# Changes to an antibody Fv against a bacterial DUF4252 domain-containing protein

Target sequence: MKLNALILTIAMLPAVAAGAQEGLSVNGLFNGPYRDNVHATETVISGSGLQEYNLSVYHSLTLSGMSDEVPVFEAAVLKDAAGALDKEVAFRNGRLYYGYYTLKPMSDGELNRYLFYLNQHAVGKDKLILIYIEGKAGRADVKKMLKK

Starting Fv, with heavy (HC) and light (LC) chains each numbered sequentially: VH: DVQLQESGPSLVKPSQTLSLTCSVTGDSVSSDDWSWIRKFPGNRLEYMGYVSTSGKKYYNPSLKSRISITRDTSKNQYYLDLNSVTTEDTATYYCANDDLEYWGQGTLVTVSA VL: DIVLTQSPATLSVTPGNSVSLSCRASQSIIDRLHWYQQKSHESPRLLIKFADSLASGIPSRFSGSGSGTDFTLSINSVETEDFGMYFCQQSEEVPYTFGGGTKLEIK

Co-folded model of the target and the binder:
Amino acid sequence: MKLNALILTIAMLPAVAAGAQEGLSVNGLFNGPYRDNVHATETVISGSGLQEYNLSVYHSLTLSGMSDEVPVFEAAVLKDAAGALDKEVAFRNGRLYYGYYTLKPMSDGELNRYLFYLNQHAVGKDKLILIYIEGKAGRADVKKMLKK
Amino acid sequence: DVQLQESGPSLVKPSQTLSLTCSVTGDSVSSDDWSWIRKFPGNRLEYMGYVSTSGKKYYNPSLKSRISITRDTSKNQYYLDLNSVTTEDTATYYCANDDLEYWGQGTLVTVSA
Amino acid sequence: DIVLTQSPATLSVTPGNSVSLSCRASQSIIDRLHWYQQKSHESPRLLIKFADSLASGIPSRFSGSGSGTDFTLSINSVETEDFGMYFCQQSEEVPYTFGGGTKLEIK
């Protein structure tokens, strides 16, 4: 029976996701202390679930009621945004409220990289939302998906 | 398919508490933020407040301390309590989800002696 | 609170013609403006999200535009089922607020 080559495919898949936010300050937020937190929701989508959007990676992290984390998230987002190719931002009372960024690609023009930030605590709601998106889709199409 | 349905009394006397129930099907009440909205005679809509996934609550300051929004995850329901009502609280009351995409059918509550 | 001012209050139109409805915010709400239709004895129906994103199941004759403080709902070639009330709603900050509505009626 020839199972040897196909079984190795399973063992190789976990390593592919490790570099999604490589080189970004937000990497430590997505791959850090919130995964086991009951007030944090993480969504990771890849493959066929993104085919209709022409995307490769969708990684969302939502914190409910954890307002003390806002400074850490804001600092990481603003640091990564310093090199952004394009941005749409809004501030409330001196704090970043909304940010939609086109980040520098990891390789020359192969895949676009986007970062979305929403701090609802600035407007009296209780969610802190961070979304990393990667793929061939253009900025406008990604914005339409985020408005869904 | 998310569906919301309001239930409760259609007539409440002044100074009493208006209590409404929203029954949710097609989604878990613990998976989203859930809102109450009311529409006064004359087509004025007012956002009343929400209960969040973490159980945090927001209440419109116009309602001060008269409002309470709670939920029961075992029954998949959430609730509106409005204390000390007056005739000015006569309105159609709606429950809705977080982004106000799904609405109940609305229930008219009349406050009258 | 953010005030939304809708105009006109009433708009009379012959089916087949196109119309535009206006919503103006008292301060910038970026693109956090949503449009609803409400017919007599019905719940509000979401038409447009975030100024210009068509909601699921809504006919393409509906479209939205604008940002900041000035927003427009357009209906291309009005159909008889389109008559009713139209409300804008902002989600930039709580409390969310609604406009006073525009009644779309047959001419």

All structures and outcomes come from computing and comparing models of the complex, not from measurement.

## HC Ser52→Met and LC Asp31→Ser

HC Ser52 hydrogen-bonds to target Asp126, while LC Asp31 forms salt bridges with target Lys143 and Lys147, close to the like-charged Glu88. With both replaced, predicted affinity is far lower, and the starting design remains the running best. The candidate cannot be placed reliably on the target, so the loss of these polar contacts is only a plausible cause.

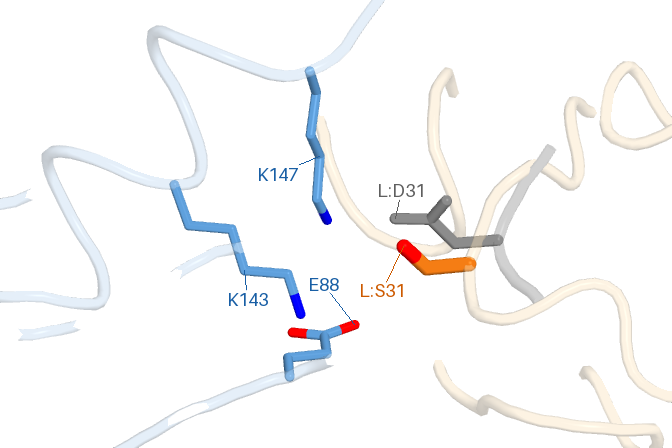
LC Asp31→Ser near target Glu88, Lys143 and Lys147, with the old side chain gray, the new one orange and target residues blue. Dashes in these pictures mark polar contacts in a single prediction; the text counts only contacts that most of the models share.

## HC Ser54→Asn, LC Arg32→Leu and LC Glu93→Leu

HC Ser54 touches target Ser64 and hydrogen-bonds to Asp126. LC Arg32 rests against target Tyr98, and LC Glu93 against target Val123. The candidate shows a large predicted loss and is set aside. Its binding geometry is uncertain, and no single change can be blamed.

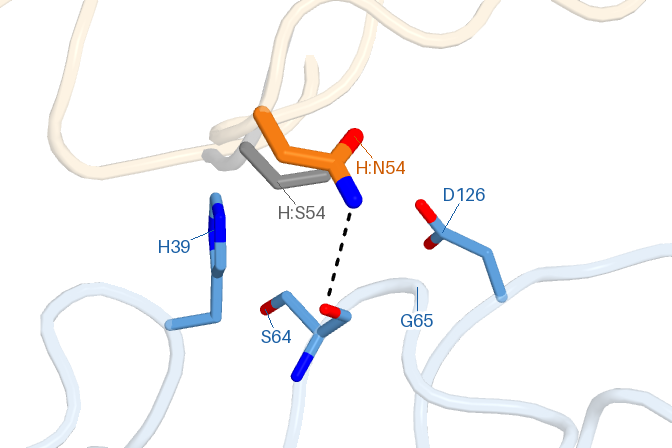
HC Ser54→Asn with target His39, Ser64, Gly65 and Asp126.

## HC Ser54→Glu, LC Asp31→Gly and LC Phe50→Leu

These changes replace the HC serine bonded to target Asp126, the salt-bridging LC aspartate, and LC Phe50, which lies against target Lys147 and bonds to it through its own backbone. Predicted affinity falls far below that of the running best. No dependable structure emerges, but a glutamate might repel target Asp126, and glycine cannot pair with the target's lysines.

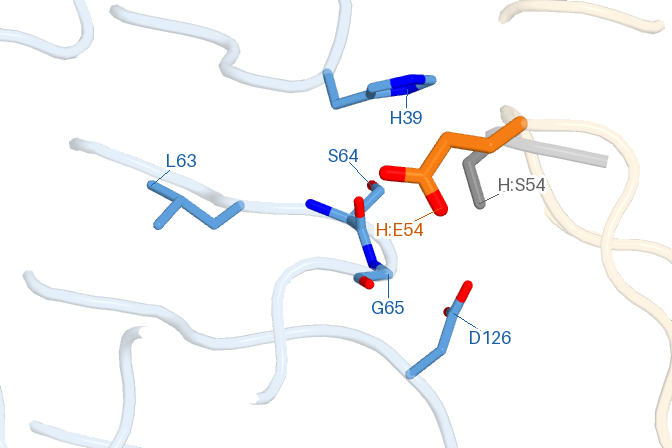
HC Ser54→Glu, laid onto the earlier design's pose, with target His39, Leu63, Ser64, Gly65 and Asp126.

## LC Arg32→His, Val94→Ile and Tyr96→Asn

LC Arg32 contacts target Tyr98. In CDR-L3, Val94 shares a backbone hydrogen bond with target Val123 and touches Gly124 and Lys125, while LC Tyr96 hydrogen-bonds to that lysine. The result is a predicted loss, and the starting design stays. The new contacts are unresolved, though asparagine may be too short to reach target Lys125.

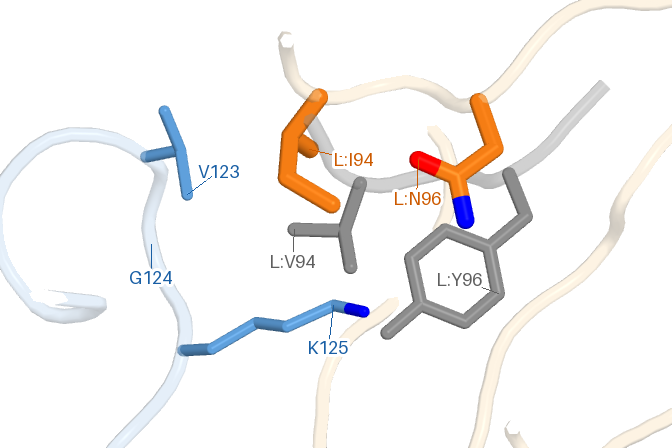
LC Val94→Ile and Tyr96→Asn with target Val123, Gly124 and Lys125.

## HC Ser52→Thr, LC Lys49→Gln and LC Glu93→Gln

HC Ser52 bonds to target Asp126, the framework residue LC Lys49 grazes target Lys147 and Lys148, and LC Glu93 meets target Val123. Predicted affinity is lower, so none of the changes is kept. Threonine retains a hydroxyl, but the modelled complex is too uncertain to show whether its bond survives or to explain the loss.

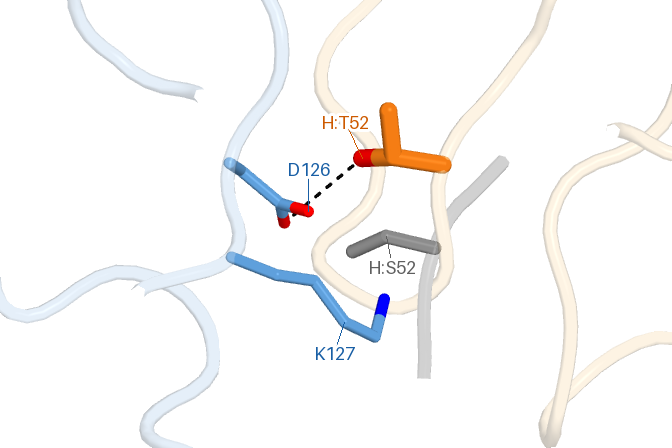
HC Ser52→Thr with target Asp126 and Lys127.

## LC Ser53→Asp

LC Ser53, in CDR-L2, sits against target Lys147. Changing it alone gives a predicted gain, and this candidate becomes the running best. The aspartate only brushes target Lys144 and Lys147, but LC Arg32 now bonds to the backbone of target Lys148, which LC Phe50 also contacts. The gain may reflect attraction to this lysine-rich patch, or a small shift of the neighbouring loops.

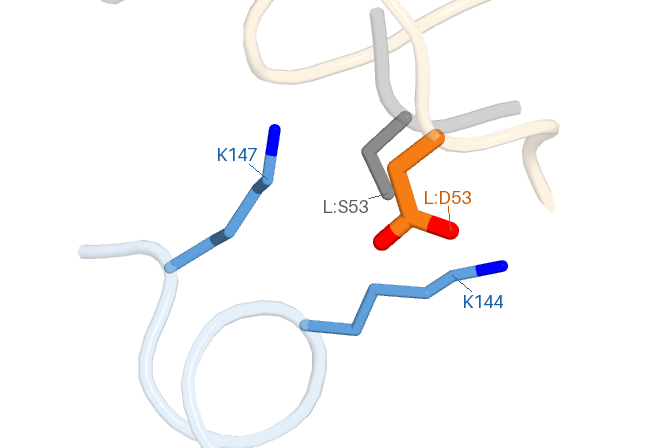
LC Ser53→Asp with target Lys144 and Lys147.

## LC Val94→Met

LC Val94 lies along target Gly124 and Lys125, its backbone bonded to that of Val123. With methionine, predicted affinity is higher, and the change is carried forward. The local partners are the same, while elsewhere LC Asp53 gains a salt bridge to target Lys147 and LC Arg32 leaves target Tyr98. A flexible, unbranched side chain may fit better, but the contacts at this position do not explain the gain.

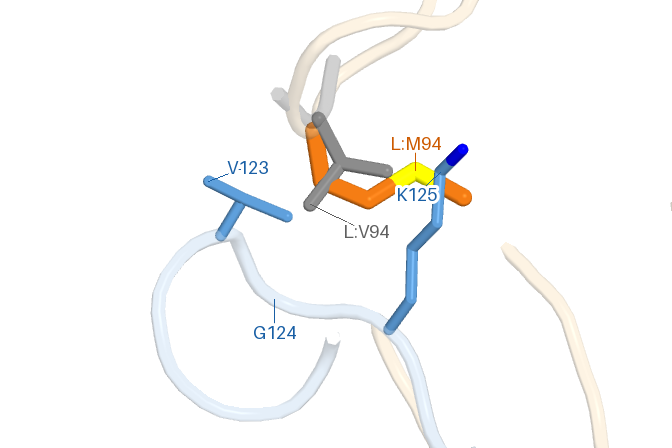
LC Val94→Met with target Val123, Gly124 and Lys125.

## LC Asp53→Phe and Glu92→Ser

LC Asp53 pairs with target Lys147, while LC Glu92 forms a salt bridge with target Arg92 and a hydrogen bond with Tyr97. Replacing both acids brings a large predicted gain and a new running best.

LC Phe53 lies against target Lys144, Lys147 and Lys148, whose long aliphatic stems and charged tips can both suit an aromatic ring. LC Ser92 hydrogen-bonds to target Arg92 and, through its backbone, to Tyr97. The smaller residue may let CDR-L1 approach, since the LC Ser28 backbone now bonds to target Arg92 and LC Ile30 reaches target Ala90. HC Asp98 regains a salt bridge to target Lys125 present in the starting design, although CDR-H2 loses some packing. Neither change can be credited alone.

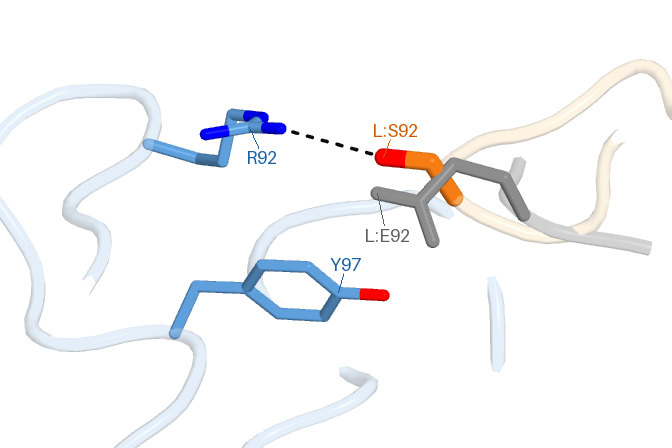
LC Glu92→Ser with target Arg92 and Tyr97.

## HC Lys56→His, LC Arg32→Phe and LC Glu93→Asp

In the running best, HC Lys56 bonds to the backbone of target Lys125 and touches Asp126, LC Arg32 again meets target Tyr98, and LC Glu93 meets target Val123. Predicted affinity rises, and all three changes are kept.

HC His56 bonds to the backbone of target Gly124 and still touches Asp126. LC Phe32 nestles among target Tyr97, Tyr98 and Leu118, and LC Asp93 forms a salt bridge with target Arg92. Together, the hydrophobic packing and charge pairing probably outweigh the bonds lost from HC Tyr50 and LC Met94 to the target backbone.

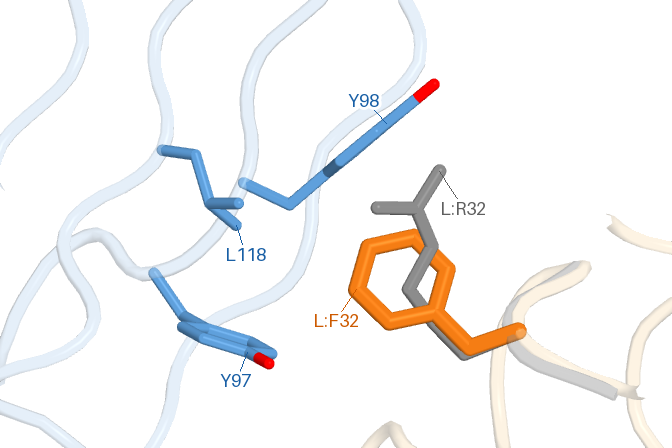
LC Arg32→Phe with target Tyr97, Tyr98 and Leu118.

## LC Asp52→Ser, Asp93→Thr and Tyr96→Phe

LC Asp52 pairs with target Lys147, LC Asp93 pairs with target Arg92, and LC Tyr96 hydrogen-bonds to target Lys125. A large predicted loss follows, leaving the running best in place. The serine makes no lasting contact, the threonine and phenylalanine only skim the target, and LC Phe32, Phe50 and Phe53 lose interactions too. Removing polar partners from these basic target residues probably loosens the light chain's fit.

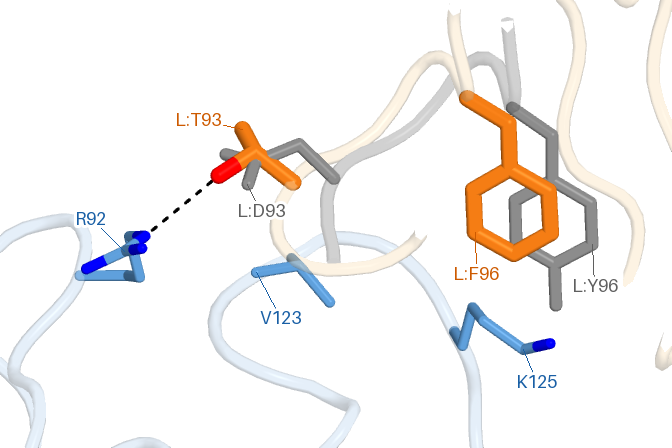
LC Asp93→Thr and Tyr96→Phe with target Arg92, Val123 and Lys125.

## HC Tyr50→Glu and Asp99→Gln

HC Tyr50 leans on target Lys125, and HC Asp99, in CDR-H3, has marginal contact with target Met1 and Lys2. Predicted affinity is essentially unchanged, and the running best stands. HC Glu50 forms a salt bridge with target Lys125, HC Gln99 stays peripheral, and HC His56 loses its bond to target Gly124. The new charge pair may simply offset what is given up.

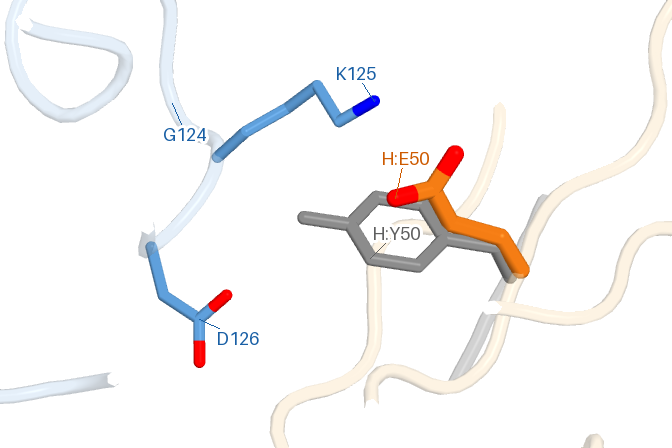
HC Tyr50→Glu with target Gly124, Lys125 and Asp126.

## HC His56→Asp and LC Asp31→Ser

HC His56 bonds to target Gly124 and touches Asp126, while LC Asp31 bridges target Lys143 and Lys147. This candidate has lower predicted affinity and is dropped. HC Asp56 puts a negative charge beside target Asp126, and LC Ser31 finds no stable partner. Both the repulsion and the missing salt bridges may contribute.

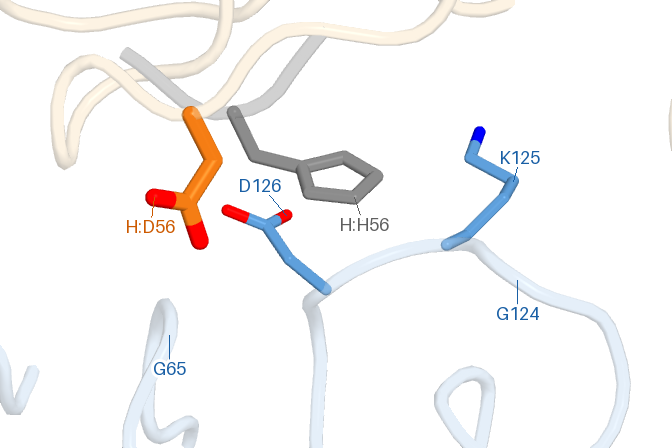
HC His56→Asp with target Gly65, Gly124, Lys125 and Asp126.

## HC Ser52→His, LC Lys49→Gln and LC Asp93→Glu

HC Ser52 bonds to target Asp126, LC Lys49 rests against target Lys148, and LC Asp93 pairs with target Arg92. The predicted loss is large, and nothing is carried forward. The histidine keeps the hydrogen bond and the glutamate keeps the salt bridge, but LC Gln49 disengages. HC His56 also loses its bond to target Gly124, and LC Phe53 its contact with target Lys147. Bulkier side chains may displace their neighbours, though the contacts only partly explain so large an effect.

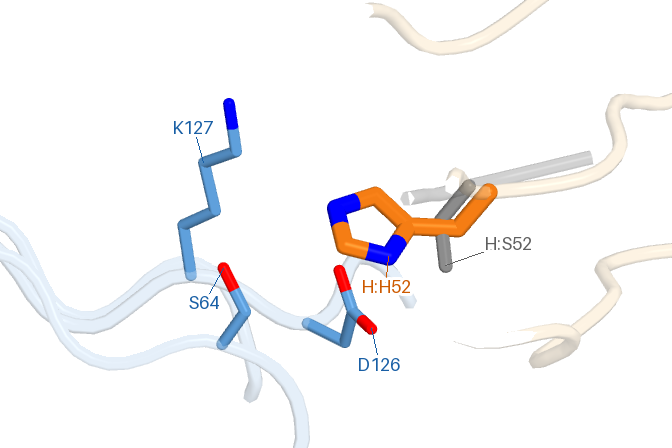
HC Ser52→His with target Ser64, Asp126 and Lys127.

## HC Thr53→Tyr

HC Thr53, in CDR-H2, hydrogen-bonds to target Ser64 and Lys127. Tyrosine leaves predicted affinity about level and is not adopted. It lies against the same residues, while HC Ser54 picks up a hydrogen bond to target Ser64, apparently compensating for the threonine's bonds.

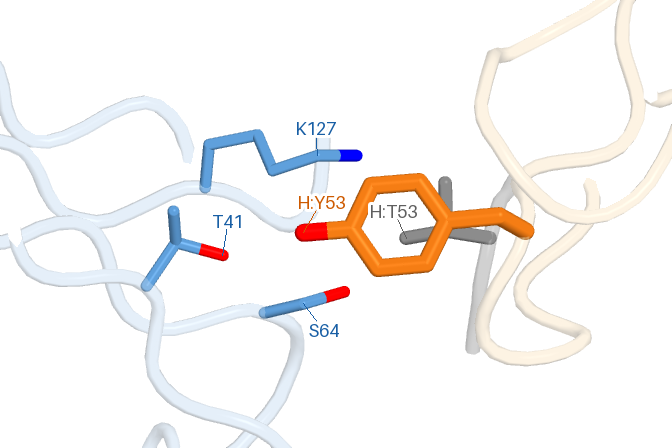
HC Thr53→Tyr with target Thr41, Ser64 and Lys127.

## The resulting design and what the predictions favor

The overall best carries HC Lys56→His with LC Arg32→Phe, Ser53→Phe, Glu92→Ser, Glu93→Asp and Val94→Met. Its interface is confidently modelled, and its predicted affinity is far higher than at the start.

Final sequence: VH: DVQLQESGPSLVKPSQTLSLTCSVTGDSVSSDDWSWIRKFPGNRLEYMGYVSTSGHKYYNPSLKSRISITRDTSKNQYYLDLNSVTTEDTATYYCANDDLEYWGQGTLVTVSA VL: DIVLTQSPATLSVTPGNSVSLSCRASQSIIDFLHWYQQKSHESPRLLIKFADFLASGIPSRFSGSGSGTDFTLSINSVETEDFGMYFCQQSSDMPYTFGGGTKLEIK

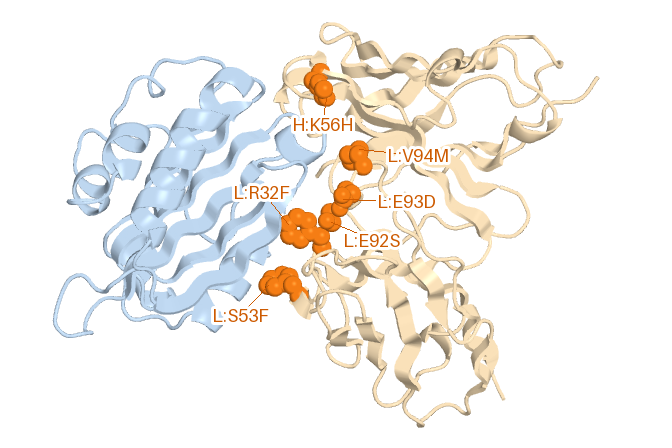
The whole final complex, with the target pale blue, the binder pale orange and side chains that differ from the start as orange spheres.

The predictions favor a light chain that combines acids with aromatic rings. LC Asp31 and Asp52 pair with the target's C-terminal lysines, while LC Phe50 and Phe53 lie against them. LC Phe32 covers target Tyr97, Tyr98 and Leu118, and the short polar LC Ser92 and Asp93 engage target Arg92. Target Lys125 is met by the acidic HC Asp98, the hydroxyl of LC Tyr96 and the flexible LC Met94. In the heavy chain, the small hydroxyl residues Ser52 and Ser54 bond to target Asp126, HC His56 to the Gly124 backbone, and HC Asp33 pairs with target Lys127. HC position 53 tolerates tyrosine, and HC position 50 appears to accept glutamate.

The predictions disfavor enlarging HC Ser52 or Ser54, adding acids beside target Asp126, and removing the charges of LC Asp31 and Asp52 or the hydroxyl of LC Tyr96. These cautions all come from combined changes, so each is an inference rather than an isolated effect.